Designing a nanobody against MoaD

The target was the bacterial molybdopterin synthase subunit MoaD.

Target sequence: MTAMVHIHLVHRQHTDGNKTVEVNGDTVGRALADLIRQYPAMEKELFDKKGGLHGHIEIYLNAESAFPGELEKPVAPGDDIQIITFLAGG

Starting nanobody, numbered sequentially along the chain: EVQLVESGGGTVQPGGSLRLSCEVSGTTVDDKVFGWDRQAPGKQRELVATINIVGRTYYADSVKGRFAISRDKDKNTVYLEMNNLKPEDTAVYYCDVGLGWSLEGRRHSSWGQGTQVTVSS

Predicted structure:
């Protein structure tokens, strides 16, 4: 377990209420794949049916935006990944 | 730098099969979104299939049930198995990769040079 994913409140119903999830992975892509392995419902929250990140999802790595090319960004032990979601009407 | 090299195209009769390969370098196939597009002469580029970071697949309606996308982590290669080929499948096929959310909200970050598939009656 090498990194921590911080789950926005609007998604926590899909992570059993957990605010954070420990993940393995040396890239953001692998870390998100491990999150989805643990909590499969997160796939549709993060990715559209054609496989791209939803436009309302932003990924931060150690408080810095991972945009563009999010999935290939390297992740080191102890890193923090924050999933930010733009809320429509809420 | 990500490089994508397509191969496996050719000429087949209707009902035939081909397997396209996309050899990937500069990134890994198991943590990105990969896909196949095609473009016939005089037509717009069409998304054919994708495989996402967890292995879930998407297919255009025109190929659903006939084509299968897959990847091989050990060979760092993405495949497109094409079965029951029809003249309408004639096109240049391109492998592509999605690294996240792009400026246009699209999955594509790079394309290969393409491989020709011709289905002649």
């Amino acid at each position: 377990m090498t990194a921590m994913v911080h789950i926005h409140l609007v998604h926590r119903q899909h992570t059993d209420g957990n605010k954070t999830v420990e993940v393995n992975g040396d890239t953001v892509g692998r870390a998100l794949a491990d999150l989805i392995r643990q909590y499969p419902a997160m796939e549709k929250e993060l990715f559209d049916k054609k496989g791209g990140l939803h436009g309302h999802i932003e990924i931060y790595l150690n408080a810095e935006s991972a945009f563009p090319g999010e999935l290939e960004k390297p992740v080191a032990p102890g890193d923090d990944i924050q999933i930010i979601t733009f809320l429509a009407g809420g | 730098e990500v490089q994508l090299v397509e191969s496996g195209g050719g000429t087949v009769q209707p009902g035939g099969s081909l397997r396209l390969s996309c050899e990937v370098s500069g990134t890994t196939v198991d943590d990105k979104v990969f896909g196949w597009d095609r473009q016939a002469p005089g037509k717009q580029r069409e998304l054919v299939a994708t495989i996402n970071i967890v292995g879930r697949t998407y297919y255009a309606d025109s190929v659903k049930g006939r084509f299968a996308i897959s990847r091989d982590k050990d060979k760092n290669t993405v495949y497109l198995e094409m079965n029951n080929l029809k003249p309408e499948d004639t096109a240049v096929y391109y492998c592509d990769v999605g690294l996240g959310w792009s400026l246009e909200g699209r999955r594509h970050s790079s394309w290969g040079q393409g491989t020709q598939v011709t289905v002649s009656s």

Binding was never measured; all structures and outcomes here came from computational prediction.

The first design, V54→Y + G100→N, gave a large predicted loss against the starting nanobody, which remained the baseline. V54 in CDR2 had rested against the target's A33, I36 and E43, while G100 in CDR3 lay near target G52 and L53. The variant could not be placed reliably. Both replacements added bulk, so crowding was a plausible cause.

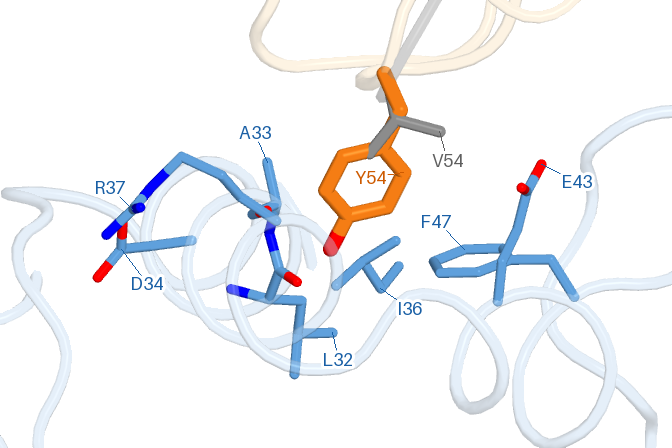
V54→Y overlaid on the earlier pose near target A33, I36 and E43, with the old side chain gray, the new one orange and target residues blue. Only one of the repeated predictions is pictured each time, with dashes for its possible hydrogen bonds; the text goes by what most predictions agree on, which may be fewer bonds.

With Y58→F + W101→N, predicted affinity increased. Losing its hydroxyl, CDR2 residue 58 kept contact with target K50 but not K49. In CDR3, W101 had lain against target L53, G55 and F67. Asparagine gave up L53 but added hydrogen bonds to the backbone of target H54, G55 and I57, suggesting that this loop welcomed a polar partner. The pair became the baseline.

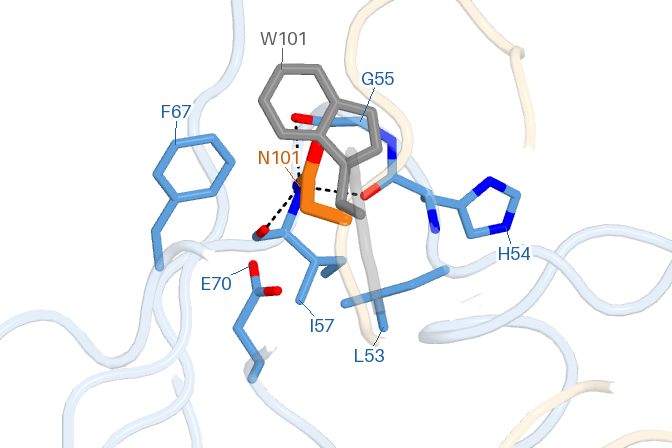
W101→N beside target H54, G55, I57 and F67.

D31→S + K32→N + L99→R was predicted to bind much better. In CDR1, serine kept the hydrogen bond to target T27 but lost the salt bridge to R30, and asparagine retained contact with target L71 but not E72. CDR3 residue 99 lost its backbone hydrogen bonds to target E70 and L71. The pose shifted, bringing binder T28 and D30 against target R30 and ending a like-charge encounter between that arginine and binder K73. The gain may have come from this repositioning, and all three replacements were carried forward.

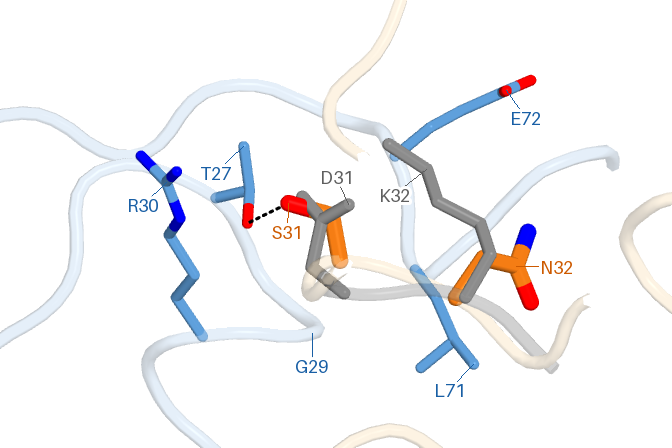
D31→S and K32→N near target T27, R30, L71 and E72.

Predicted affinity fell with S31→V + N101→M + R106→G, and the baseline stood. Valine touched target R30 but, lacking a hydroxyl, lost the hydrogen bond to T27. In CDR3, methionine made no lasting contact, and glycine surrendered R106's salt bridge to target E70 and its packing against L53 and F67. Either polar loss could have mattered.

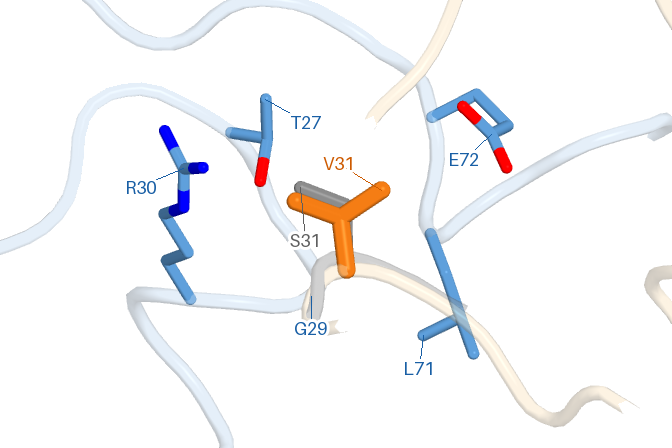
S31→V near target T27 and R30.

N32→G + T50→F + R99→K brought a large predicted loss and was discarded. Glycine only grazed target L71, and lysine, like arginine before it, made little contact. In CDR2, phenylalanine leaned on target K50 but could not reproduce threonine's hydrogen bond to its backbone. Binder V33 and framework L47 also left this target loop, perhaps displaced by the ring.

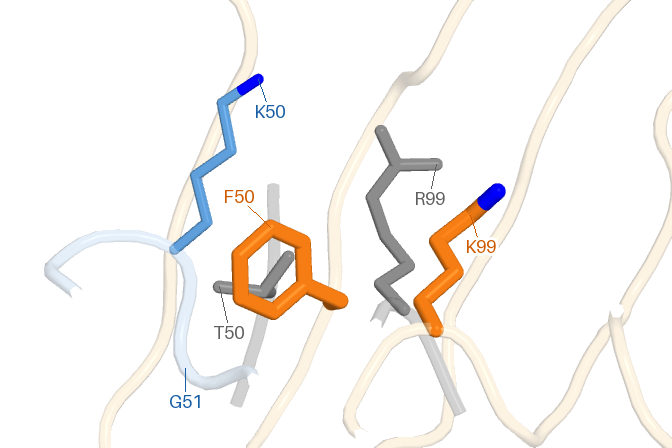
R99→K and T50→F beside target K50 and G51.

For T28→D + F58→M, predicted affinity decreased sharply, leaving the baseline unchanged. T28 in CDR1 had touched target R30, and F58 had lain against target K49 and K50. Aspartate might seem a natural partner for arginine, but no dependable pose emerged to test that idea. Methionine may have been a poorer platform than a flat ring for the lysine chains.

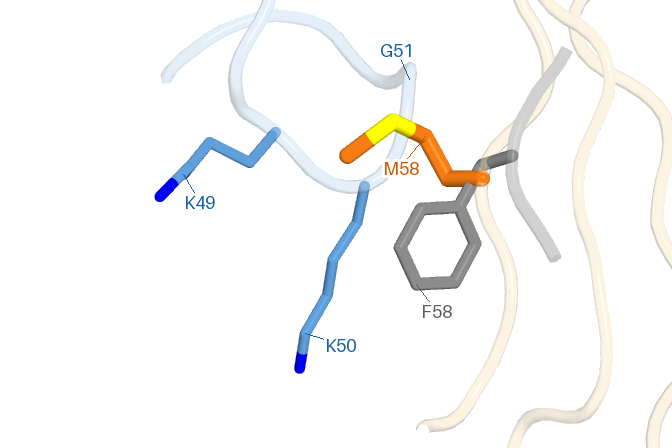
F58→M near target K49 and K50.

S31→D + H108→L was predicted to bind much worse and was dropped. Aspartate restored the salt bridge to target R30 but lost the hydrogen bond to T27, and binder D30 stopped packing against R30. In CDR3, leucine still touched target E72 but could not hydrogen-bond to it as histidine had.

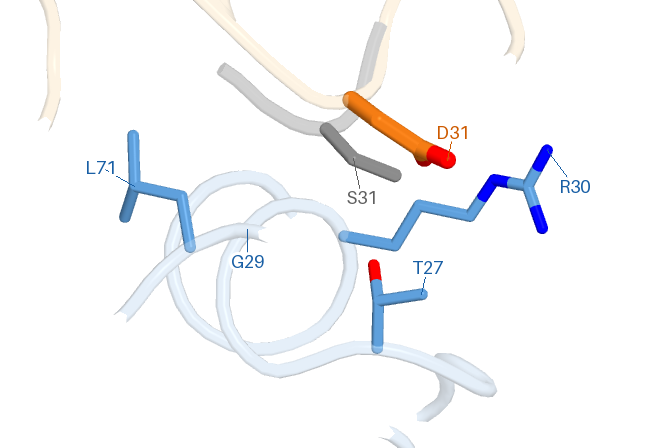
S31→D near target T27 and R30.

S31→D + G105→S + H108→R also produced a large predicted loss and was set aside. Here aspartate bonded to both target T27 and R30, although binder T28 and D30 lost their packing on R30. Residue 105, formerly just within reach of target F67 and P68, lost contact, and residue 108 left E72. Twice an added salt bridge had not been enough, but both designs also replaced H108, so aspartate could not be blamed alone.

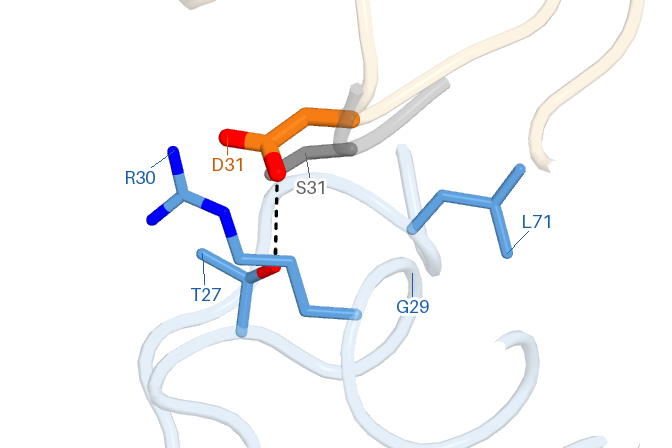
S31→D with target T27, G29 and R30.

Predicted affinity fell steeply with N32→V + N52→R, which was not kept. N32 had touched target L71, and N52 in CDR2 had hydrogen-bonded to target E43. Arginine offered a complementary charge but may have been too long for the site; the pose was too uncertain to tell.

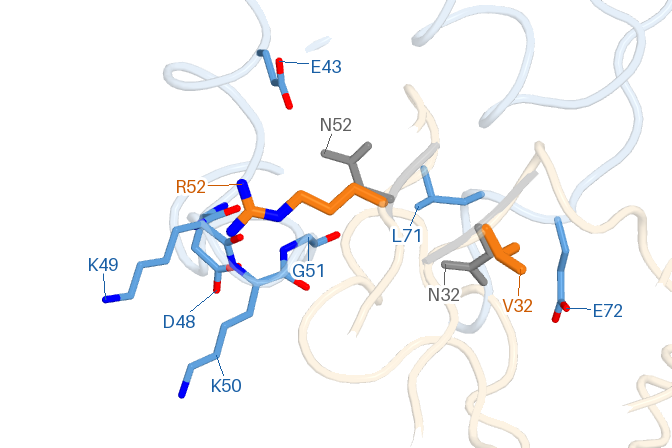
N52→R and N32→V overlaid on the earlier pose near target E43, L71 and E72.

The CDR1 design T28→R + D30→E + N32→H gave a large predicted loss, so the baseline held. T28 and D30 had flanked target R30, with D30 forming a salt bridge, and N32 had met target L71. No reliable placement was found. An arginine near R30 could have been repelled, though all three side chains also grew.

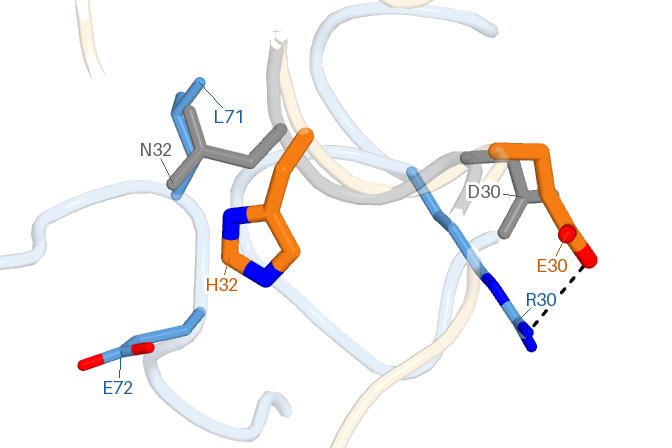
N32→H and D30→E near target R30, L71 and E72.

With S31→P + R99→N, predicted affinity decreased greatly, and neither replacement was retained. Proline removed the hydroxyl available to target T27 and would have constrained the CDR1 backbone. R99 had only brushed target G51 and G52. The new arrangement was uncertain, leaving the cause unresolved.

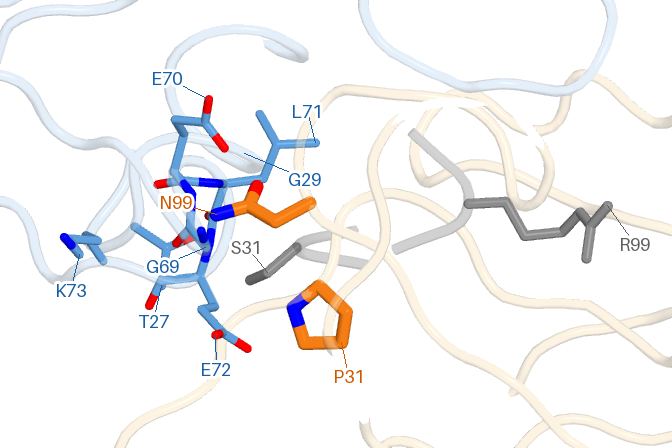
S31→P and R99→N overlaid on the earlier pose near target T27, E70 and L71.

R56→I + R107→Y was predicted to bind far worse and was abandoned. R56 in CDR2 had formed a salt bridge with target E43, which isoleucine could not do, while R107 in CDR3 had no lasting contact. The variant lacked a trustworthy pose, so leaving E43 without this polar partner was only a possible explanation.

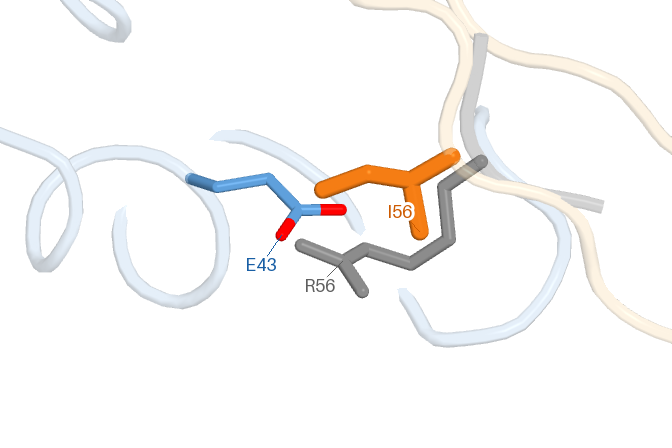
R56→I beside target E43.

Predicted affinity rose with R56→H + E104→I + R106→K. Histidine exchanged the salt bridge to target E43 for a hydrogen bond. In CDR3, isoleucine settled against target F67, a hydrophobic ring that glutamate had scarcely reached. Lysine gave up R106's salt bridge to target E70, but binder R107 now supplied one. Binder S102 also gained contact with target F67 and a hydrogen bond to E58, and N32 bonded to target E72. A better-seated CDR3 may have contributed, and all three replacements entered the baseline.

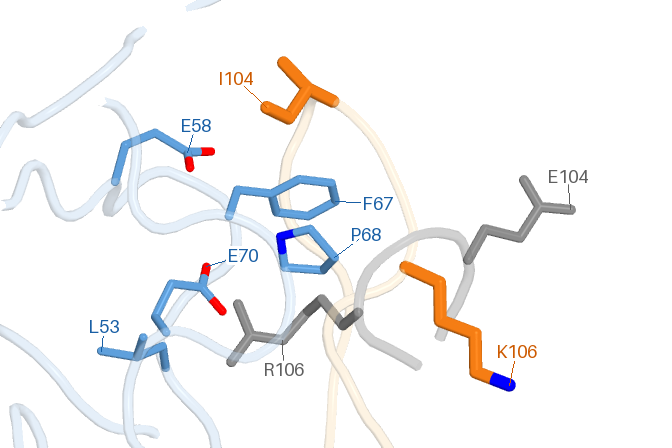
R106→K and E104→I near target L53, F67 and E70.

I53→Y + N101→Q led to a large predicted loss and was not adopted. I53 in CDR2 had fitted against the hydrophobic target residues L32, A33 and F47, whereas N101 by now only skimmed target G55. The model could not position the variant with confidence. Tyrosine was perhaps too large and polar for that patch.

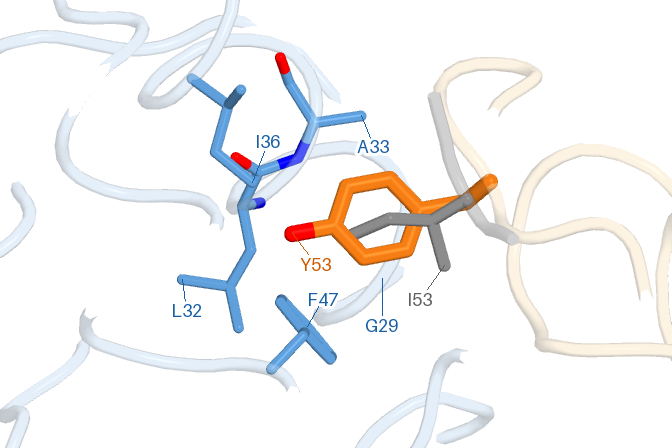
I53→Y overlaid on the earlier pose near target L32, A33 and F47.

For V54→T + I104→T + H108→S, predicted affinity decreased, and the baseline stayed. T54 kept valine's contacts with target A33 and I36 and added a hydrogen bond to E43, while S108 touched target P68. T104, however, lost the packing against target F67. The new hydrogen bond may not have repaid the loss of hydrophobic surface.

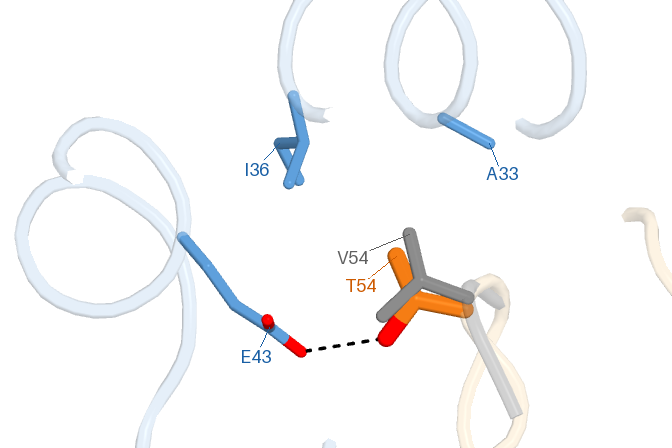
V54→T beside target A33, I36 and E43.

H56→F + F58→W + R107→I was predicted to bind much worse and was not carried forward. Phenylalanine touched target E43 without hydrogen bonding, and tryptophan kept the contacts with target K49 and K50. Isoleucine lost everything R107 had provided: packing against target L53, hydrogen bonds to the H54 and I57 backbone, and the E70 salt bridge. Binder S102 and L47 lost contacts too, suggesting a wider loosening.

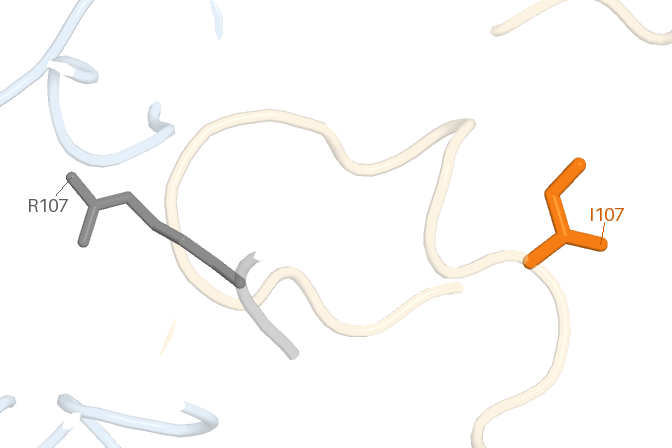
R107→I with the old binder overlaid on the new pose, where no target residue is near enough to be drawn.

The best design overall combined D31→S + K32→N + R56→H + Y58→F + L99→R + W101→N + E104→I + R106→K. It had a confidently modelled interface and a large predicted gain over the starting nanobody.

Its sequence was: EVQLVESGGGTVQPGGSLRLSCEVSGTTVDSNVFGWDRQAPGKQRELVATINIVGHTFYADSVKGRFAISRDKDKNTVYLEMNNLKPEDTAVYYCDVGRGNSLIGKRHSSWGQGTQVTVSS

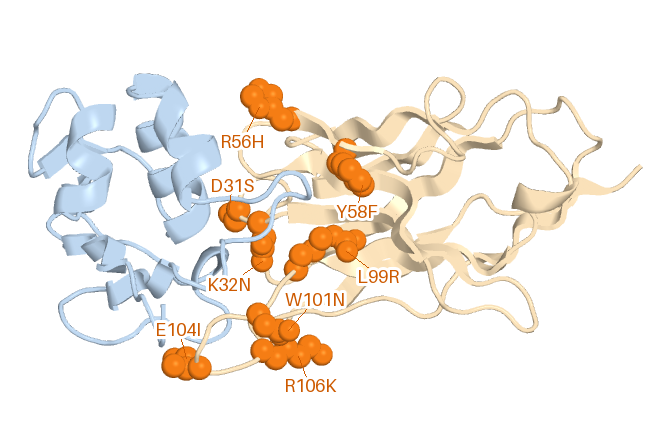
The whole final complex, with the target pale blue, the binder pale orange and side chains that differ from the start as orange spheres.

Because replacements always came in groups, the preferences at single positions remained inferences. In CDR1, the predictions favored acidic D30 at target R30, with small polar residues at 31 and 32 to meet target T27 and E72. In CDR2, they favored compact hydrophobic side chains at 53 and 54 against target L32, A33, I36 and F47, and hydrogen-bonding residues at 52 and 56 for target E43. Binder T50, F58 and framework L47 held the target loop around K50. In CDR3, the favored arrangement placed hydrophobic I104 on target F67, the S102 hydroxyl at target E58, L103 against target H56 and F86, and R107 between target E70 and the backbone of H54 and I57.

The predictions argued against bulky replacements at binder positions 50 and 52 to 54, against nonpolar residues at 31, 56 and 107, and against adding a charge merely because an opposite charge lay nearby.